# Designing a nanobody against a DUF718 domain protein

The target is a DUF718 domain protein, and the sequence here may be just one domain of it: MTTTSTPKREEQRLAQIIRVKPEHIAEYVRIHNPIPEPIERRIRECNIIDYSIFHDPQTNLLFASFKYIGSDYQRDMERMRSDPETLKWWKVTDAMQESLNVNSQGSTDTSNAWWTPCREVFRQA

The starting binder is a 125-residue nanobody (VHH): QVQLQESGGGLVQPGGSLRLSCAASGFTSGIDVMGWFRQAPGKEREFVAASYTIIGITNYADSVKGRFTISTDNAKNTVYLQMNSLNSGDTAVYYCAAIDRFVGRADRPESYAYWGQGTQVTVSS

In silico complex, binder last:
């Protein structure tokens, strides 16, 4: 009998929040239903699956949650940031959003995150 | 009232180039996606390329990547397909198509509400 254990990644589900500008809510929803195929394809190529974005209408927070199934998250995020179609997409979506980090310059800012990461405090399988 | 008018088809030698144009008229609310499809005799209609006109994102079938370029002139509601390095497999009737309000997938013909008459492209040695 062969026993092989692969260490589980410390965290496989990520969550982030940002605010959507009220005047852009309807258009934001429209362009995500569905997103353009090249954007969907790059997300999957960067090992992101089970991706949801929720909108709280009281606060206009957008809550994103996704599973990361890759082995090198930082490299996959670099691949995301280097994709010309993703950059065109982010120009559009960044203009509809308001970062909770006032110092952020947008989705390509690696020093000041555009979306605010959220800590997972509970999970039940 | 809504019309799509293709032009630029013809006979070309292998390795040659053609540029197709498609002018859209009669749209009152704008056009979210303009696309090109093709159909060879005895085959199903095949996706070639699409442009998400306002966002500027482009999508190509694998068989034409690197050889074909879709572009748009939004002021004229016109889409172009530059076809380079043509081979006999590119012989087909080429159709322009449009989606005024994007729903579904742009690489599927059932997503498109408006279609042109088609223009013949023939690649012969």
């Amino acid at each position: 009998m062969t026993t092989t254990s692969t260490p589980k990644r410390e965290e496989q589900r990520l969550a982030q929040i940002i605010r959507v500008k009220p005047e852009h809510i309807a258009e934001y929803v429209r362009i995500h239903n569905p997103i353009p195929e090249p954007i969907e394809r790059r997300i999957r190529e960067c090992n992101i699956i089970d991706y949801s974005i929720f909108h709280d209408p009281q606060t206009n927070l957008l809550f994103a949650s996704f599973k990361y199934i890759g082995s090198d998250y930082q490299r996959d995020m670099e691949r995301m940031r280097s994709d010309p179609e993703t950059l065109k997409w982010w120009k559009v979506t960044d203009a509809m959003q308001e970062s909770l980090n006032v110092n952020s310059q947008g989705s390509t800012d690696t020093s000041n995150a555009w979306w605010t990461p959220c800590r997972e405090v509970f999970r039940q399988a | 009232q809504v019309q799509l008018q293709e032009s630029g088809g013809g006979l070309v030698q292998p390795g040659g180039s053609l540029r197709l144009s498609c002018a859209a008229s009669g749209f009152t609310s704008g056009i979210d996606v303009m696309g090109w499809f093709r159909q060879a005799p005895g085959k199903e209609r095949e996706f070639v390329a699409a442009s998400y006109t306002i966002i500027g994102i482009t999508n190509y079938a694998d068989s034409v990547k690197g050889r074909f370029t879709i572009s748009t002139d939004n002021a004229k509601n016109t889409v172009y397909l530059q076809m380079n390095s043509l081979n006999s497999g590119d012989t087909a009737v080429y159709y322009c198509a449009a989606i005024d309000r994007f729903v579904g997938r742009a690489d599927r013909p059932e997503s498109y509400a408006y279609w042109g008459q088609g223009t013949q492209v023939t690649v012969s040695s």

The site of interest spans helical target residues within Glu27 to Glu40 and Glu85 to Val92, plus the Pro34 to Pro36 loop. Numbering is sequential along each chain, not by an antibody scheme. All structures and binding outcomes here are computed, not measured. Each trial modifies the baseline, meaning the best design so far, and is compared with it.

Trial 1. Ile99Thr changes CDR3 of the starting design, which has no reliable docked position. The variant is predicted to bind much more tightly and becomes the baseline. Thr99 makes no consistent target contact, so contacts don't explain the gain; an effect on loop shape is possible.

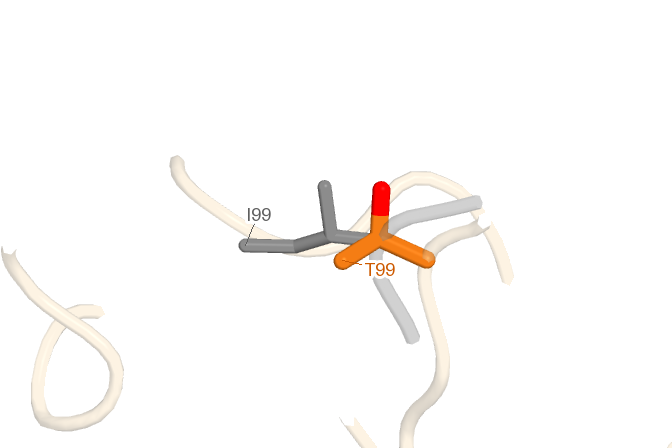
Ile99Thr, with the old side chain gray and the new one orange; target residues, blue in close-ups, are too distant to appear here. In every panel, a dashed line is a polar contact in that particular model; the discussion ignores those that don't recur across predictions.

Trial 2. Ile55Met replaces a CDR2 residue resting against target Trp89 and Val92. It is computed to be strongly unfavorable. The binder can no longer be placed reliably, perhaps because this baseline depends on the stiffer, branched isoleucine.

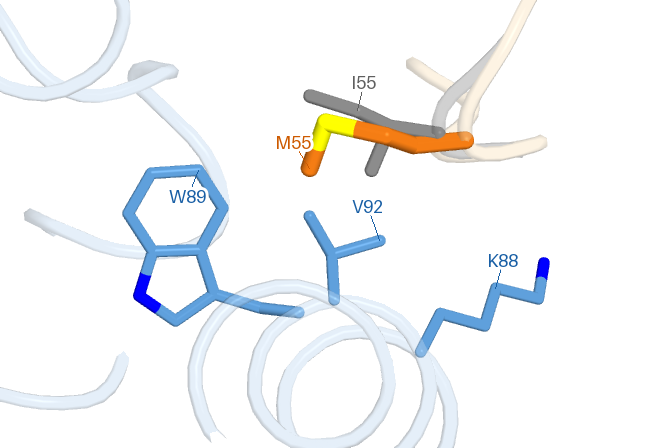
Ile55Met overlaid on the baseline pose, with target Lys88, Trp89 and Val92.

Trial 3. Gly104Arg alters a CDR3 residue whose backbone hydrogen-bonds to that of target Glu37. It comes out far ahead in the prediction and is kept. Arg104 retains that bond, lies against target Pro34, Glu37 and Glu40, and forms a salt bridge with Glu40. Binder Phe102 also gains contact with target Trp89. A long, positive side chain likely suits this acidic patch.

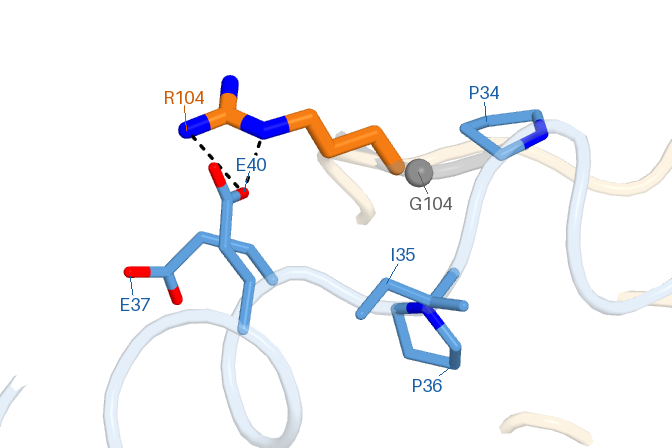
Gly104Arg with target Pro34 through Glu37, and Glu40.

Trial 4. Ile55Met/Ile57Val changes two CDR2 residues: Ile55 touches target Trp89 and Val92, while Ile57 touches Pro36, Pro38, Ile39 and Trp89. The pair is predicted to be advantageous, and both carry forward. Met55 adds target Lys88 to the old contacts, and Val57 meets Pro38, Ile39 and Glu85. Why methionine now works is uncertain: the smaller valine may make room, or Arg104 may steady the complex.

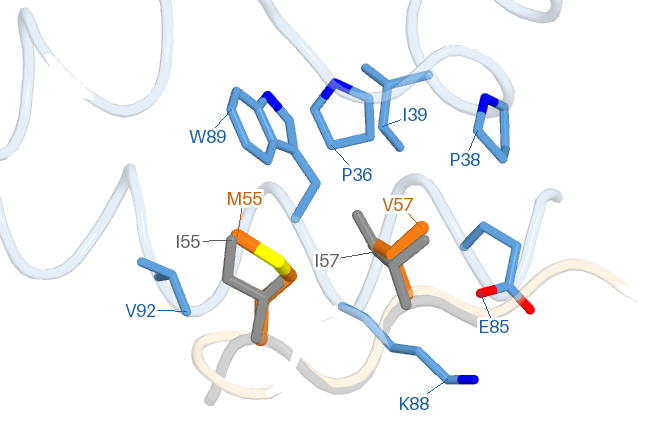
Ile55Met/Ile57Val with target Pro38, Ile39, Glu85, Lys88, Trp89 and Val92.

Trial 5. Val57Glu/Arg104Gly replaces the valine beside target Pro38, Ile39 and Glu85 and the arginine paired with Glu40. The variant is predicted to bind much more weakly. It docks differently, with Glu57 on target Ala113 and Pro117 and Gly104 grazing Thr116. Repulsion from Glu85 and the lost salt bridge could both contribute.

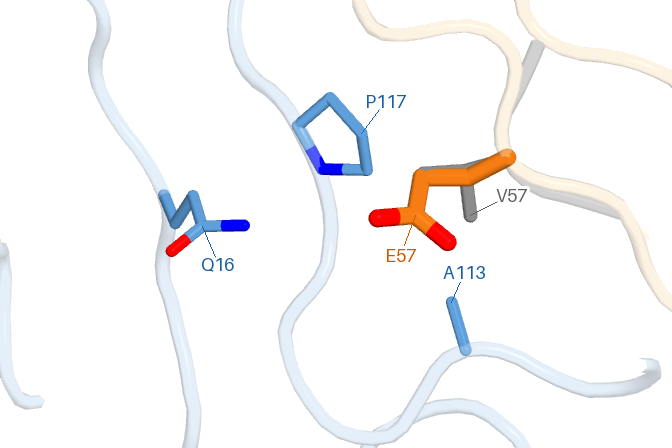
Val57Glu with target Gln16, Ala113 and Pro117, the baseline overlaid on the variant's pose.

Trial 6. Arg104Leu puts a hydrophobic residue where arginine meets target Pro34, Glu37 and Glu40. It is predicted to be very damaging. The binder relocates, leaving Leu104 only brushing target Ile17, Leu61, Leu100 and Thr116. Leucine's side chain offers the glutamates neither charge nor hydrogen bonds, which probably matters.

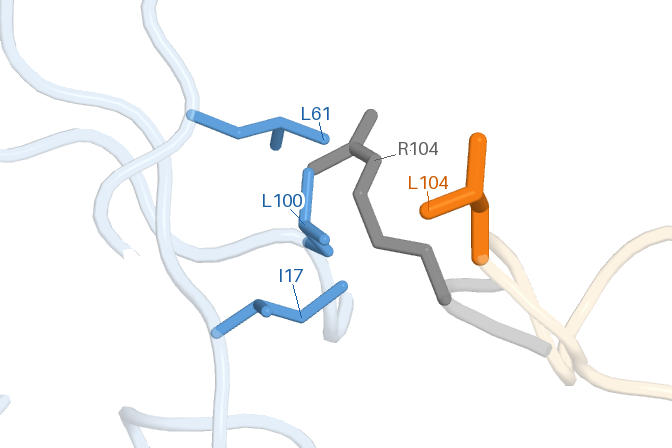
Arg104Leu with target Ile17, Leu61 and Leu100, in the variant's pose.

Trial 7. Phe102Val shrinks a CDR3 side chain lying against target Ile31, Pro36 and Trp89. The prediction is about level, so the baseline stays. Val102 touches target Arg30 and Pro34 instead, while binder Tyr52 picks up Pro38 and binder Met55 picks up Pro36. This repacking may offset the missing ring.

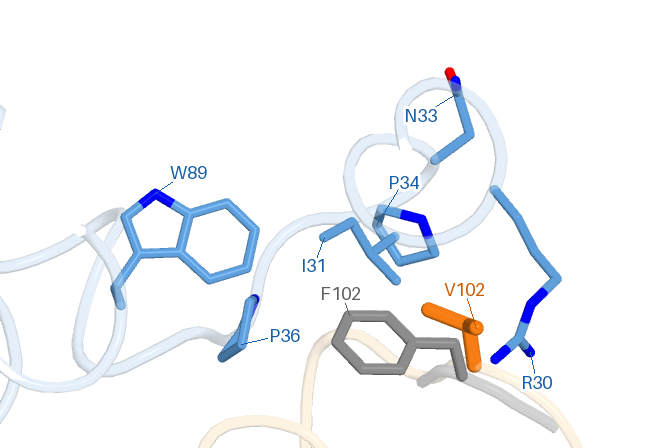
Phe102Val with target Arg30, Ile31, Pro34, Pro36 and Trp89.

Trial 8. Thr58Ser/Arg104Phe changes a CDR2 threonine that hydrogen-bonds to target Glu85 through backbone and side chain, along with the arginine at target Glu40. It comes out far behind in the prediction. The pose shifts: Ser58 bonds backbone to backbone with target Ala113, and Phe104 sits on Ile17, Leu61 and Leu100. The resemblance to trial 6 points to position 104, though serine's share is unknown.

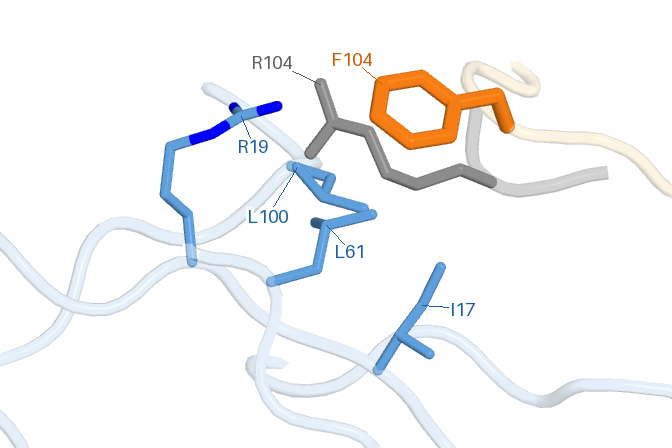
Arg104Phe with target Ile17, Arg19, Leu61 and Leu100, in the variant's pose.

Trial 9. Ile54Val/Thr58Asn alters CDR2 residues touching target Val92 and Glu85, respectively. It is computed to be unfavorable. Val54 only skims target Glu27, Arg30 and Val92, and Asn58 keeps just the backbone bond to Glu85. Looser packing, the lost side-chain bond or both may be responsible.

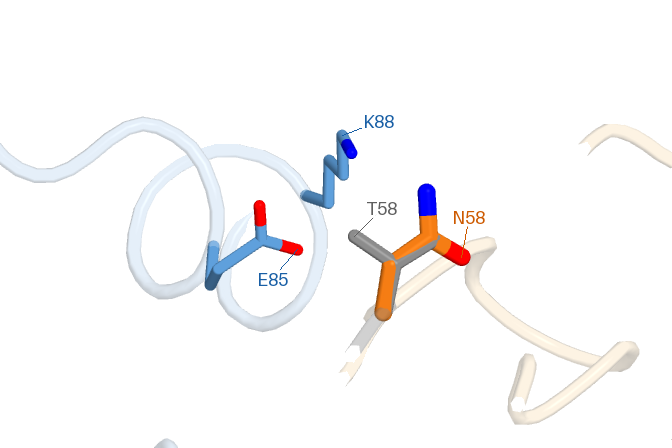
Thr58Asn with target Glu85 and Lys88.

Trial 10. Asp32Thr/Tyr52Met replaces a CDR1 aspartate salt-bridged to target Arg30 and a CDR2 tyrosine resting on target Pro36. Predicted binding is much weaker. No dependable pose remains, and this trial cannot separate the loss of the charge from that of the ring.

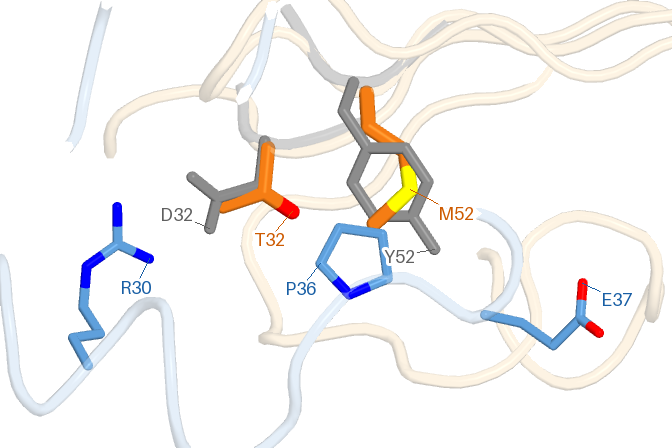
Asp32Thr/Tyr52Met overlaid on the baseline pose, with target Arg30, Pro36 and Glu37.

Trial 11. Asp32Asn neutralizes the partner of target Arg30 while roughly preserving its shape. It comes out behind in the prediction. Asn32 has no lasting target contact. Elsewhere, binder Phe102 trades target Pro36 for Arg30, Val57 loses Glu85, and Tyr52 and Met55 gain Pro38 and Pro36, respectively. The negative charge therefore appears useful.

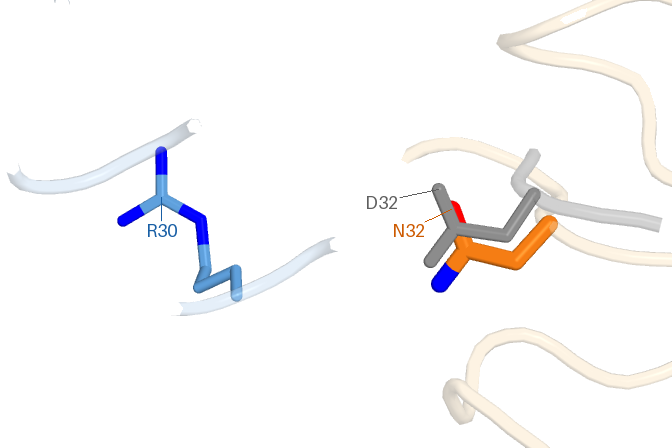
Asp32Asn with target Arg30.

Trial 12. Tyr52Trp/Val57Asn enlarges the ring on target Pro36 and puts a polar residue where valine touches Pro38, Ile39 and Glu85. The variant is predicted to bind more weakly. Trp52 covers target Pro36 and Pro38, while Asn57 touches Ile39 and hydrogen-bonds to Glu85. Binder Met55 gains target Pro36, but Asn59 loses Pro38 and Phe102 exchanges Pro36 for Arg30. The new hydrogen bonds may not repay the disturbed packing.

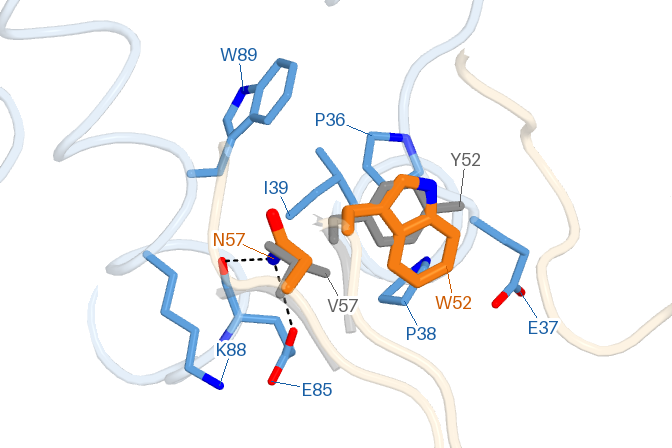
Tyr52Trp/Val57Asn with target Pro36, Pro38, Ile39 and Glu85.

Trial 13. Ile54Leu moves the branch point of the side chain on target Val92. It is predicted to be tolerated, with no real gain, and is not kept. Leu54 holds the same contact, suggesting that either isomer reaches this hydrophobic spot.

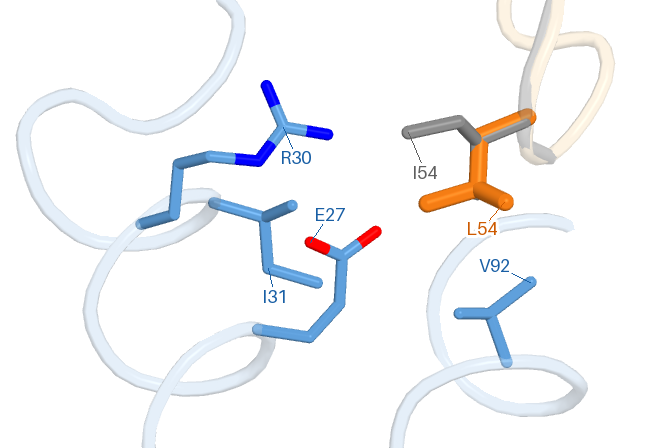
Ile54Leu with target Glu27, Arg30, Ile31 and Val92.

Trial 14. Arg104Gly, now alone, removes the side chain contacting target Pro34, Glu37 and Glu40. It is computed to be highly unfavorable. The binder adopts another pose, where Gly104 has no stable contact. This mirrors trial 3 and suggests that losing arginine could be enough to explain trial 5.

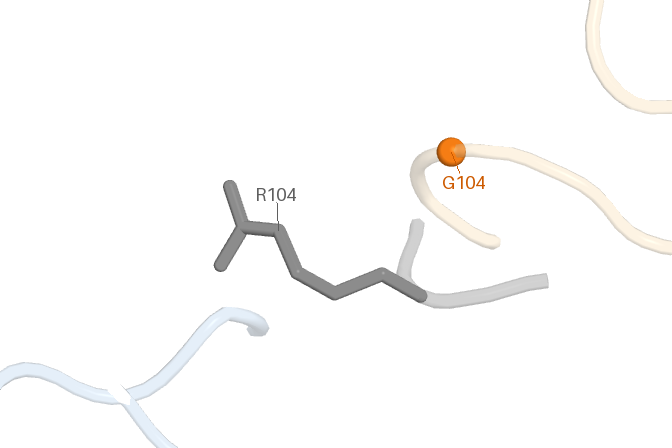
Arg104Gly in the variant's pose, with no target residue near enough to draw.

Trial 15. Tyr52Val swaps the ring on target Pro36 for a small, branched side chain. It is predicted to be severely damaging. The complex has no trustworthy arrangement, as in trial 10, whereas the Trp52 variant stays docked. Aromatic rings stack well on proline, which may be what this position needs.

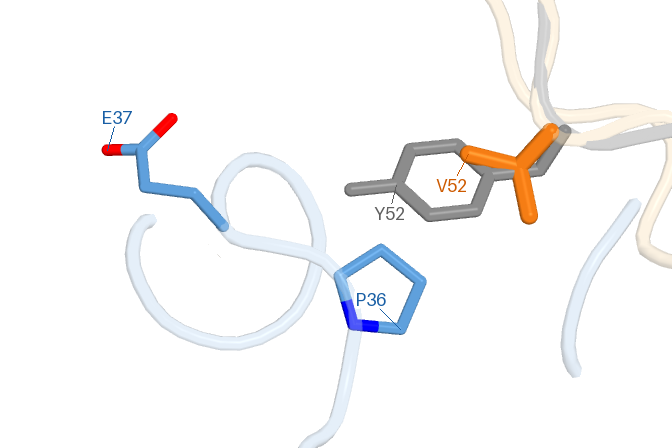
Tyr52Val overlaid on the baseline pose, with target Pro36 and Glu37.

Trial 16. Val103Trp enlarges a CDR3 residue in light contact with target Pro34 and Pro36. It falls far behind in the prediction. No convincing pose emerges, possibly because the bulky indole cannot fit beside the target loop.

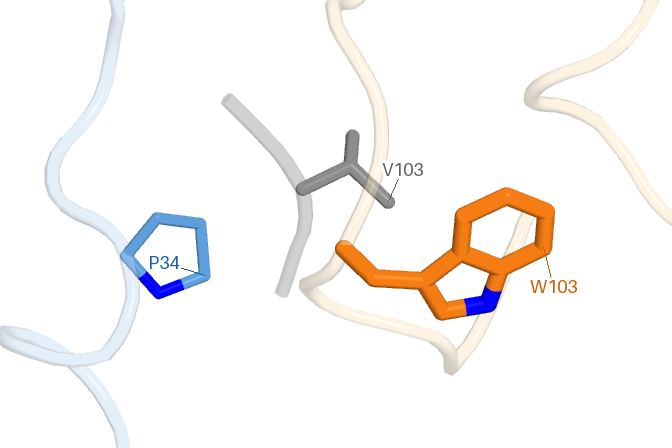
Val103Trp overlaid on the baseline pose, with target Pro34.

Trial 17. Val103Ile/Arg104Asn changes both that lightly contacting valine and the arginine bridging to target Glu40. It is computed to be roughly neutral, and the baseline stands. Ile103 grazes target Pro34, Ile35 and Pro36. Asn104 keeps the packing on Pro34 and Glu37 and the backbone bond to Glu37, and it hydrogen-bonds to Glu40 and the Ile35 backbone. Hydrogen bonds can apparently replace the salt bridge, at least alongside Ile103.

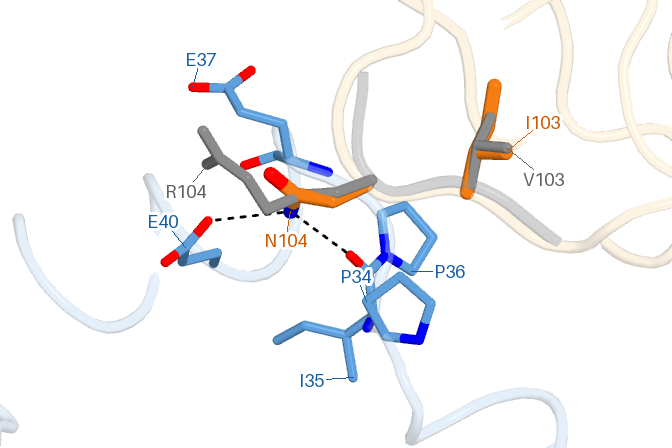
Val103Ile/Arg104Asn with target Pro34 through Glu37, and Glu40.

Trial 18. Ile54Leu/Gly56His changes the residue on target Val92 and a CDR2 glycine whose backbone hydrogen-bonds to target Lys88. Predicted binding is essentially unchanged, and neither substitution is kept. Both contacts persist, probably because leucine packs much like isoleucine and the bond from position 56 uses only backbone.

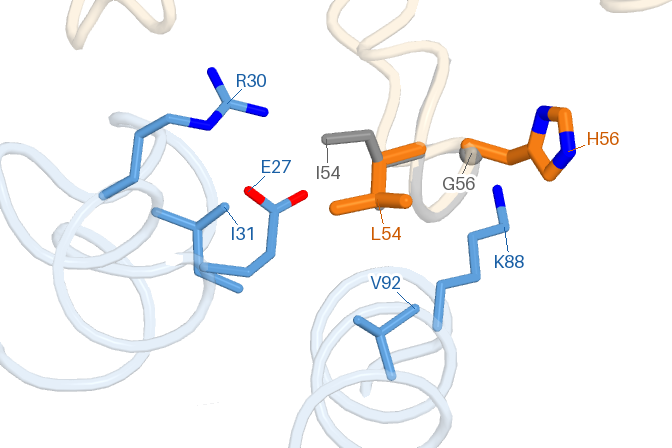
Ile54Leu/Gly56His with target Glu27, Arg30, Ile31, Lys88 and Val92.

The best design overall comes from trial 4. It carries Ile55Met/Ile57Val/Ile99Thr/Gly104Arg, has a confidently modelled interface, and is predicted to bind far more tightly than the start: QVQLQESGGGLVQPGGSLRLSCAASGFTSGIDVMGWFRQAPGKEREFVAASYTIMGVTNYADSVKGRFTISTDNAKNTVYLQMNSLNSGDTAVYYCAATDRFVRRADRPESYAYWGQGTQVTVSS

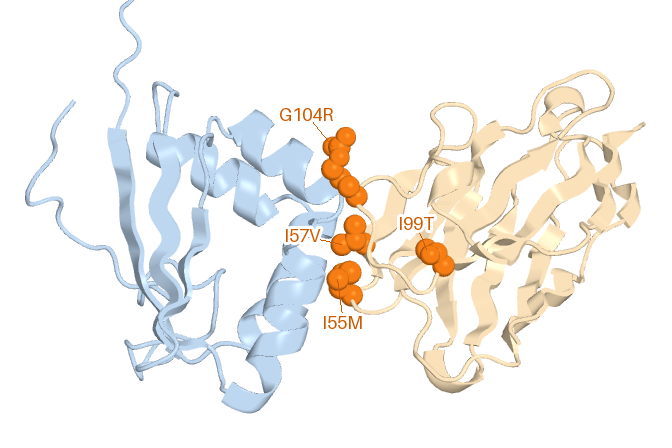
The final complex, with the target pale blue, the binder pale orange and side chains differing from the start as orange spheres.

So what does this target want? In CDR3, the predictions favor a hydrogen-bond donor at binder position 104, facing target Glu37 and Glu40: arginine, or asparagine together with Ile103. They also favor threonine over isoleucine at 99, although it makes no steady contact. In CDR1, they prefer a negative Asp32 opposite target Arg30.

In CDR2, they favor aromatic Tyr52 on target Pro36, isoleucine or leucine at 54 against Val92, and the Met55/Val57 pair across the surface around Pro38, Ile39 and Trp89. Thr58 bonds to target Glu85, though its contribution is never isolated. Binder positions 56 and 102 show some latitude.

The predictions argue against glycine or hydrophobic residues at 104, losing the ring at 52, neutralizing 32 and placing tryptophan at 103. Polar or acidic residues at 57 also look risky, but that evidence comes only from paired substitutions.